Biochemist: A tyrosine in a loop borders a patch of hydrophobic helix residues on our target, an XRE family transcriptional regulator from Halomonadaceae.

The target sequence is: MPRKSPAPSEKSEQDSSDTLPREPATDPAAQSERKDTITAAADETRLGLEQHIARALKQQRVSQGYKISDVSRIAGVSQGMISKVENAQVSTSLDTLNKLCNALSLPISKLFSDYDVNGRGAQHIKAGQGMQVVRTGTEVGHAYQLLSYKQGPKKRYEPFLITMDDASEVFPNFCHAGHEFIYLLSGHLTYRHGDKFYEMGPGDSLAFDAGVPHGPEKLNEVPIQLLSIIHYDDNE

The starting minibinder, 70 residues long, is: MKISAEEFAKRAFEFREENGLYALSESQKDLLLEQLIRYFGKDFKDGGLTEEKFELIKEIVHAVPDYEAR

The two are predicted to dock like this:
Amino acid sequence: MPRKSPAPSEKSEQDSSDTLPREPATDPAAQSERKDTITAAADETRLGLEQHIARALKQQRVSQGYKISDVSRIAGVSQGMISKVENAQVSTSLDTLNKLCNALSLPISKLFSDYDVNGRGAQHIKAGQGMQVVRTGTEVGHAYQLLSYKQGPKKRYEPFLITMDDASEVFPNFCHAGHEFIYLLSGHLTYRHGDKFYEMGPGDSLAFDAGVPHGPEKLNEVPIQLLSIIHYDDNE
Amino acid sequence: MKISAEEFAKRAFEFREENGLYALSESQKDLLLEQLIRYFGKDFKDGGLTEEKFELIKEIVHAVPDYEAR
Repeated sequence: MPRKSPAPSEKSEQDSSDTLPREPATDPAAQSERKDTITAAADETRLGLEQHIARALKQQRVSQGYKISDVSRIAGVSQGMISKVENAQVSTSLDTLNKLCNALSLPISKLFSDYDVNGRGAQHIKAGQGMQVVRTGTEVGHAYQLLSYKQGPKKRYEPFLITMDDASEVFPNFCHAGHEFIYLLSGHLTYRHGDKFYEMGPGDSLAFDAGVPHGPEKLNEVPIQLLSIIHYDDNE
Repeated sequence: MKISAEEFAKRAFEFREENGLYALSESQKDLLLEQLIRYFGKDFKDGGLTEEKFELIKEIVHAVPDYEAR
């Protein structure tokens, strides 16, 4: 009797950066990556090793309570370089990486002791540690967290946690490539897709063609927490 | 003094295997080599790695787990 596959699991790795370069385009059909330039260094050159090194260094630094300026002073490496390395924006030399590791009391070998060469491991992001992103058309971007961003050069999907705390906030009509699934975790809202309106409460979901104008119409009860997953076809 | 990328790969993986670790598969070796050369590309310029830097690379290669051998 065939068995269902288990649900995916994630390990504790926080780190972030990058991913999604774009201009503010108003072309909805060709560009679902409106904020793909949010972390400009995080584009198609983002690779598993660069992301692993960035995450491991940042995690060690934060766990020790160090600011980037503290590591800079101890390691003799500029703050700009540390920031770029921790955001996977650049690669670095062995000498520089060794200096950073020494400043963090971390053997360079330990940095790699859980590195998955094939990238077949899970990505675990702790609550609140998703990558902050700004959605084009909103004046306040702090409400969007990207929950997965190790997908190689071609995006398969983008999961967002969206938090809306201001019932008076007005959203534009979003329109972009892909198919979108939303699931309401808390709050109440009226969601628009095309000319149709859907009343949503906790536990409700809606799935739709994102190429049709869509978005929150009315925030009926805040705070709202909404999971949004955009799935992209291989053709686009 | 300096080690070419090809000699680096040979020596680093041989060191890992000679020290009692499970061998990485040939595809894992190829991929890890590509990743390390890309990331540390500046260290490979001018004809290869110094011996001191090669010692660091050996420690890195030694530490990478073989998840299939767990």

How do they meet?

Structural biologist: That tyrosine, the target's Y115, hydrogen-bonds to Q35 on binder helix 2. Further along, binder Y39 and F40 cover target L49, I53, L94 and L97, while I60 on helix 3 meets target I108 and F112. These structures, and every effect on binding, are computational judgments from structure prediction rather than measurements. Each variant is made from the best design so far, the parent.

Biochemist: Where does Q28E stand relative to the parent?

Structural biologist: About level in predicted binding, so the parent stays. On helix 2, glutamine and glutamate alike only graze target V117 and N118. The pose shifts and binder Y67 loses its hydrogen bond to the target's D114 backbone, at no evident cost.

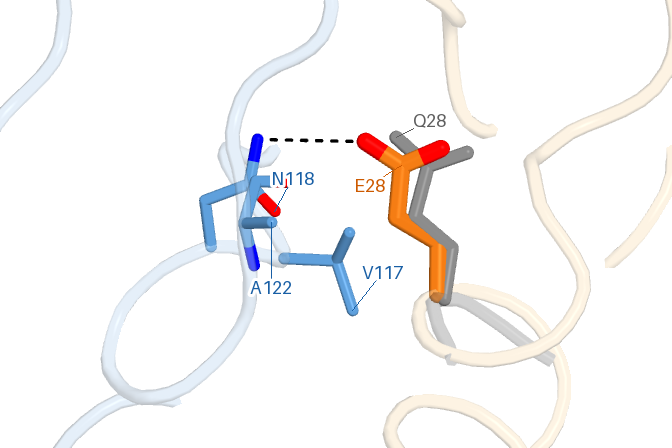
Q28E near target V117, N118 and A122, with the old side chain gray, the new one orange and target residues blue. The close-ups each come from a single predicted structure, whose polar contacts are dashed; the text counts only contacts that most of the models share.

Biochemist: What's the verdict on Q35H with D43N?

Structural biologist: Unfavorable: much weaker predicted binding. In the parent, binder Q35 hydrogen-bonds to target Y115 and the V117 backbone, and binder D43 to the target's L94 backbone. The variant cannot be placed reliably, and neither edit can be singled out.

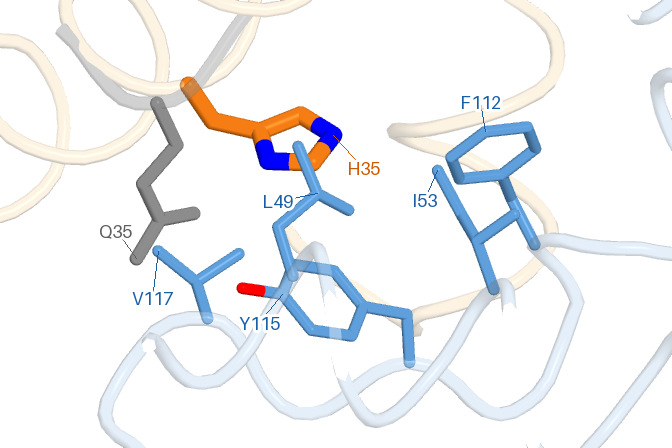
Q35H overlaid on the parent's pose, with target L49, Y115 and V117.

Biochemist: Does Q28R outperform the parent?

Structural biologist: No, it is predicted to underperform badly, with no dependable pose. A long, positive side chain seems harder to accommodate here than glutamate, though the original glancing contacts don't explain so large an effect.

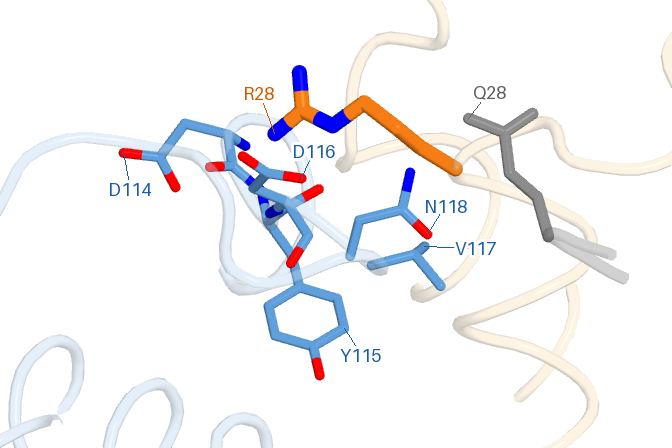
Q28R overlaid on the parent's pose, beside the target loop from D114 to N118.

Biochemist: Where does K53Q with P65A stand?

Structural biologist: Far ahead in the prediction, and it becomes the parent. Both edits lie in helix 3. Binder K53 rests against target L94, whereas Q53 hydrogen-bonds to target D95. Binder P65 lies against target S113 and D114, whereas A65 has no lasting contact. The pose shifts, bringing binder Q28 to target Q123 and binder L49 to target L94, while binder Y67 loses its D114 backbone bond. The new hydrogen bonding may help, and removing proline may steady the helix, but the two edits' contributions can't be separated.

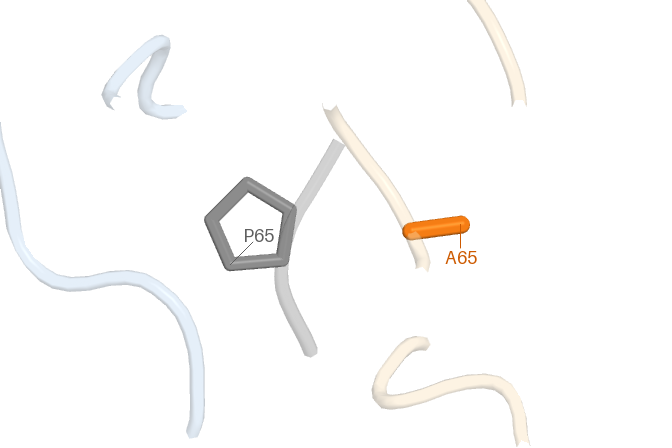
P65A, with no target residue close enough to draw.

Biochemist: What's the verdict on E59T?

Structural biologist: Indifferent: no real change is predicted, and the edit isn't kept. On helix 3, E59 skims target I108 and S109, while threonine settles against S109. This position probably contributes little either way.

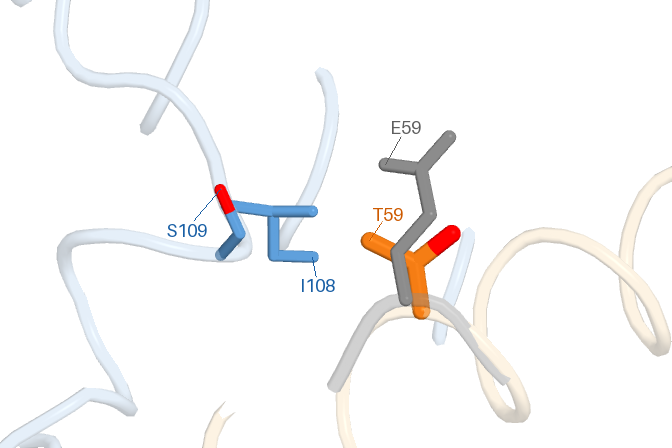
E59T beside target I108 and S109.

Biochemist: Does V64E outperform the parent?

Structural biologist: No, its modelled binding is far weaker. On helix 3, V64 nestles against target F112 and Y115. Glutamate keeps Y115 and adds a salt bridge to target K150, but loses F112. The charge pair apparently cannot repay the cost of putting a carboxylate on an aromatic patch.

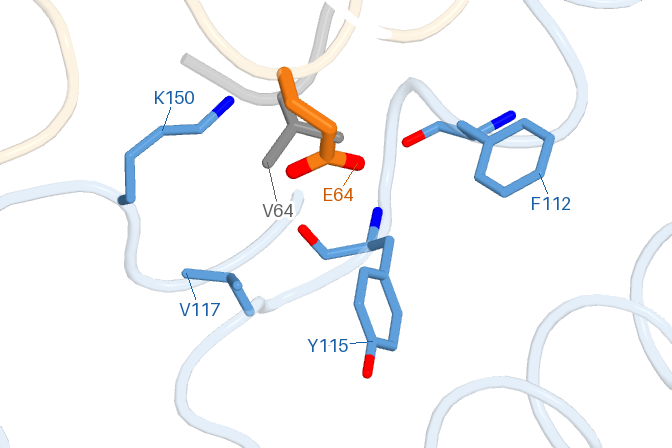
V64E with target F112, Y115 and K150.

Biochemist: How does L36R compare?

Structural biologist: It is predicted to fall far behind, with no trustworthy placement. Binder L36, on helix 2, only brushes target L49, so lost contact explains little. Arginine may bring too much bulk and charge to a hydrophobic spot, or disturb the binder's own packing.

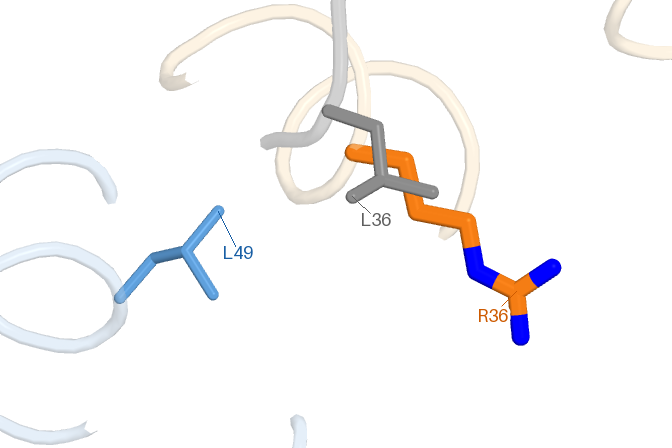
L36R overlaid on the parent's pose, near target L49.

Biochemist: What's the verdict on Q28I with V64D?

Structural biologist: Unfavorable: much weaker computed binding. Binder I28 touches more of the target, including I125 and Y149, but cannot keep the hydrogen bond to Q123. Binder D64 leaves target F112 and Y115 for M131. In the shifted pose, binder D43 also loses its bond to the target's L94 backbone. An acid at position 64 is again suspect, though it isn't isolated here.

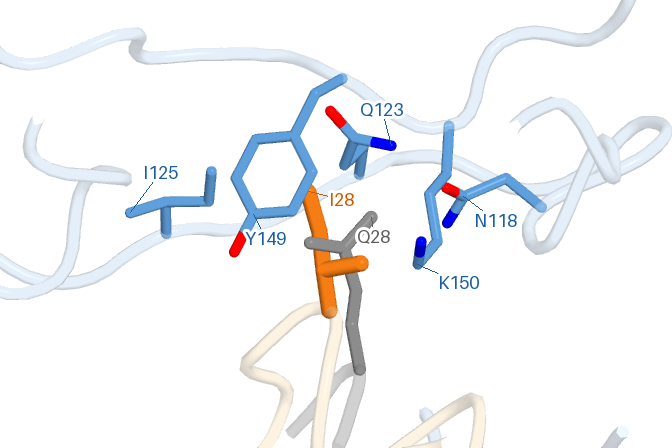
Q28I among target Q123, I125, Y149 and K150.

Biochemist: Does L31W with R70W outperform the parent?

Structural biologist: No, it underperforms by a wide predicted margin. On helix 2, position 31 trades target T45 and V117 for Y115, G152 and P153. At the binder's tail, R70 lies against target K155 and Y232, while W70 finds no stable partner. The pose moves and binder Q35 loses its hold on target Y115, perhaps crowded out by W31.

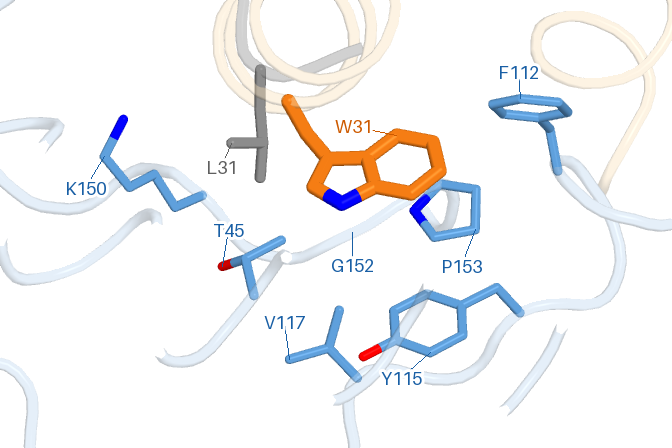
L31W with target T45, Y115, V117, G152 and P153.

Biochemist: Where does F40Y stand relative to the parent?

Structural biologist: Far behind in predicted binding. On helix 2, binder F40 sits against target S93, L94 and L97. Tyrosine keeps the first two but loses L97. Its added hydroxyl probably suits this leucine-lined spot poorly, and a new hydrogen bond from binder Y39 to the target's T92 backbone doesn't appear to make up for it.

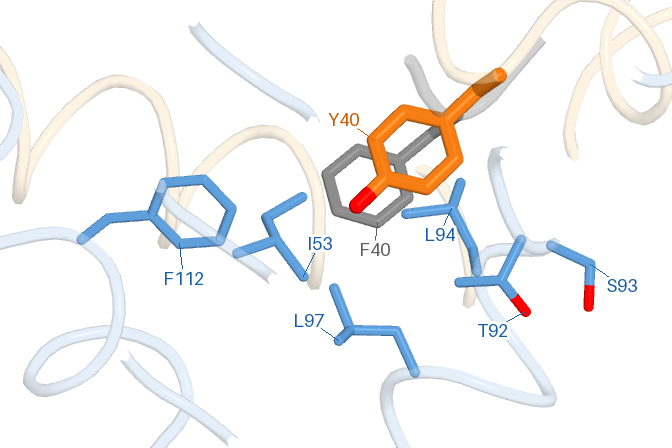
F40Y among target I53, S93, L94, L97 and F112.

Biochemist: What's the verdict on Q35N with R70K?

Structural biologist: Unfavorable: weaker predicted binding. Binder N35 still hydrogen-bonds to target Y115, but loses glutamine's packing and its bond to the target's V117 backbone, plausibly because it is one carbon shorter. Binder K70 also gives up arginine's contacts, so either edit could be responsible.

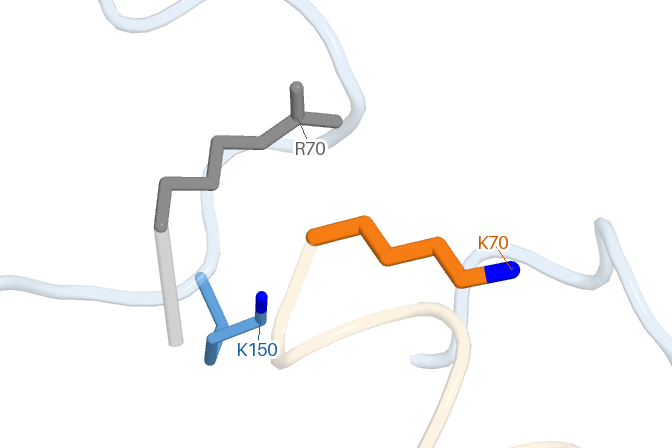
R70K, shown with target K150.

Biochemist: Does Q28R with L31Y outperform the parent?

Structural biologist: No, its binding is expected to be far weaker. Binder R28 leans on target Y149 instead of bonding to Q123, and binder Y31 keeps target V117 but swaps T45 for N118. The pose shifts, breaking the bond from binder V64's backbone to target K150. Q28R alone also fares badly in the starting design, but tyrosine may share the blame.

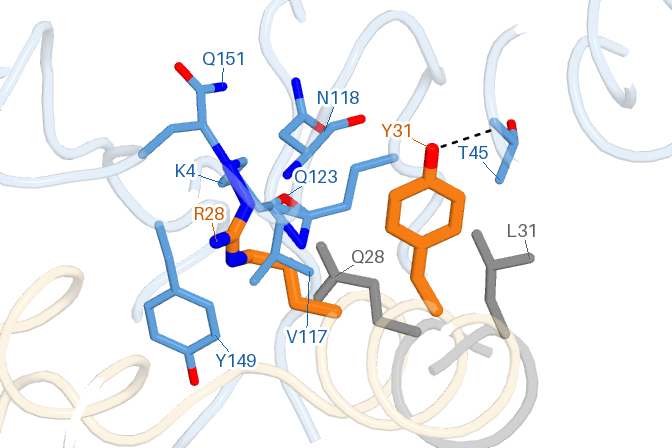
Q28R and L31Y with target T45, V117, N118, Q123 and Y149.

Biochemist: Where does K29F stand?

Structural biologist: Ahead in predicted binding, and it joins Q53 and A65 in the new parent. Neither side chain at this helix 2 position touches the target consistently, so the effect is presumably indirect. The pose shifts and binder Y67 settles along target S113, D114 and Y115, while binder Q28 lets go of target Q123. The contacts don't show why phenylalanine prompts this.

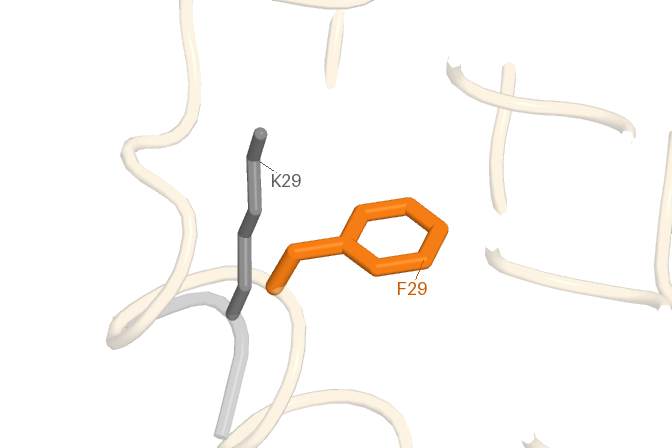
K29F, with no target residue close enough to draw.

Biochemist: What's the verdict on D43Q with A63S?

Structural biologist: Unfavorable: weaker computed binding. Binder Q43 keeps aspartate's contacts with target S93 and the L94 backbone, and S63 on helix 3 adds hydrogen bonds to the backbone of target S109 and S113. However, packing is lost between binder V64 and target F112, and between binder R38 and target R46. The extra polar bonds seem not to compensate.

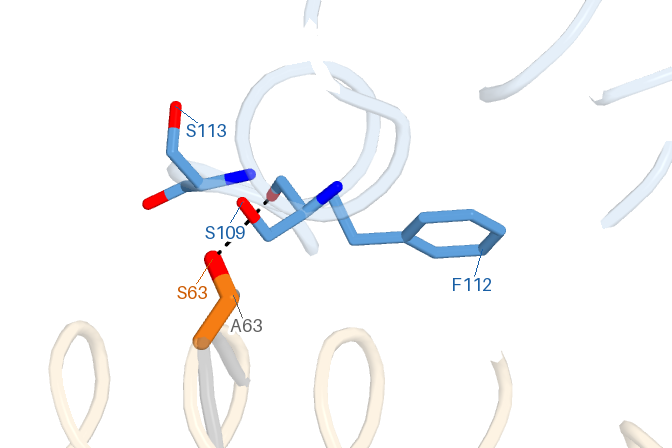
A63S with target S109, F112 and S113.

Biochemist: Does F40N with Q53N outperform the parent?

Structural biologist: No, it is modelled to underperform, in a shifted pose. Binder N53 preserves the contacts with target L94 and D95. Binder N40 gains a hydrogen bond to the target's L94 backbone, but loses the ring's packing against S93 and L97. Lost hydrophobic cover is the likelier cause, though the pair doesn't prove it.

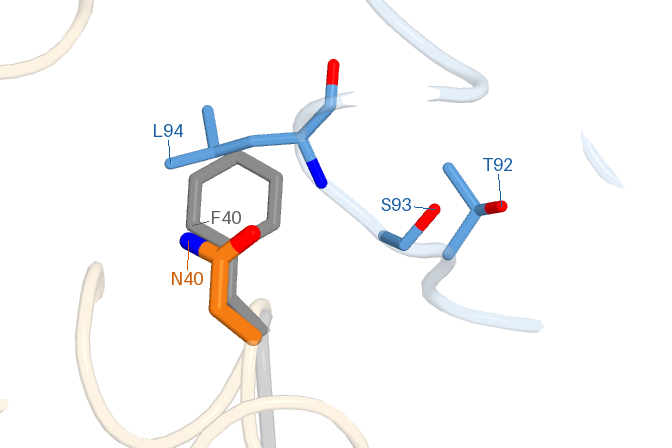
F40N beside target T92, S93 and L94.

Biochemist: Where does Y39S stand?

Structural biologist: Far behind the parent in the prediction. Binder Y39 spans target L49, E50, I53, S91 and T92, and its backbone hydrogen-bonds to S91. Serine reaches only target L49. The pose shifts and helix 3 loses packing too, suggesting that the large ring seats the whole binder.

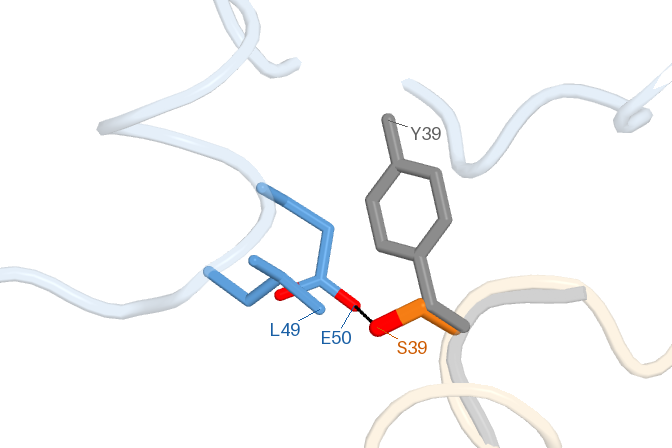
Y39S with target L49 and E50.

Biochemist: What's the verdict on L32P with F40L?

Structural biologist: Unfavorable: much weaker predicted binding, with no credible pose. In the parent, binder L32 rests on target Y115 and V117, and binder F40 on target S93, L94 and L97. Proline may disrupt helix 2 and leucine may underfill the ring's space, but their shares are unknown.

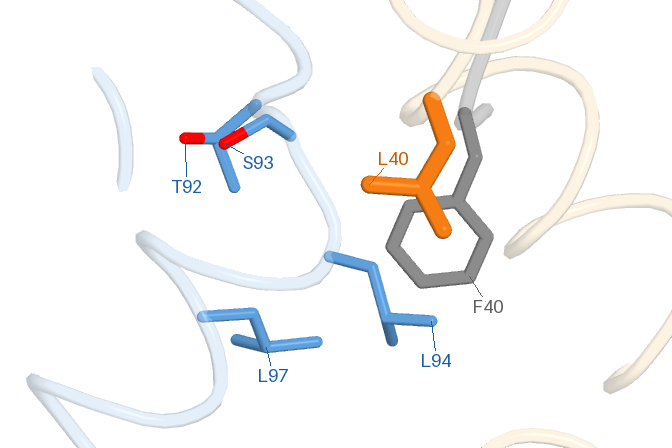
F40L overlaid on the parent's pose, with target S93, L94 and L97.

Biochemist: Does L36T outperform the parent?

Structural biologist: No, it is predicted to underperform. Binder L36 lightly touches target L49 and F112. Threonine retains only the former, and binder V64 also slips off target F112. Together with the arginine result, this suggests that leucine supports the hydrophobic packing around it.

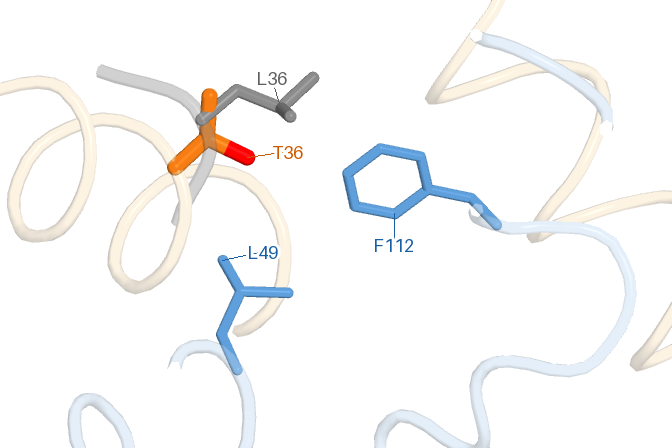
L36T near target L49 and F112.

Biochemist: Which design comes out best overall?

Structural biologist: The one carrying K29F, K53Q and P65A. Its predicted binding is far better than the starting design's, and its interface is modelled with confidence.

Its sequence is: MKISAEEFAKRAFEFREENGLYALSESQFDLLLEQLIRYFGKDFKDGGLTEEQFELIKEIVHAVADYEAR

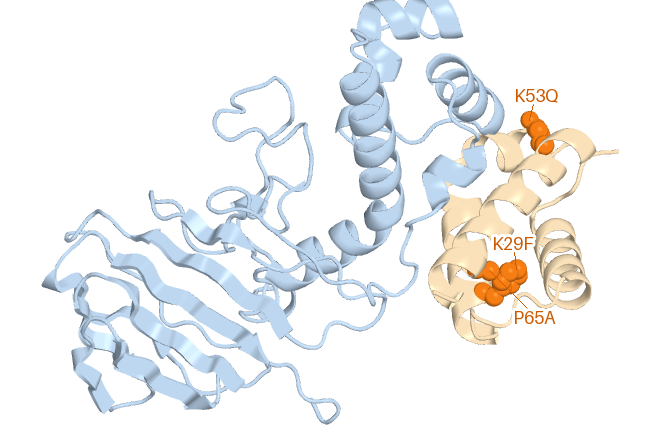
The whole final complex, with the target pale blue, the binder pale orange and the side chains changed by K29F, K53Q and P65A as orange spheres.

Biochemist: So what does this target want from a binder?

Structural biologist: The predictions favor two aromatic anchors on binder helix 2: Y39 across target L49, I53 and the S91 loop, and F40 on target L94 and L97. Around them, they favor binder Q35 bonding to target Y115, binder R38 pairing with target E50, binder D43 bonding to the target's L94 backbone, and leucines at binder positions 31, 32 and 36. On helix 3, they favor hydrophobic I60 and V64 against target F112, and Y67 along the target's Y115 loop. Binder Q53 and A65 are favored as a pair, and F29 apparently helps indirectly.

They disfavor an acid at binder position 64, arginine at 28 or 36, a small residue at 39 and added polarity at 40, even a single hydroxyl. A new hydrogen bond or salt bridge generally looks a poor trade when it costs hydrophobic packing.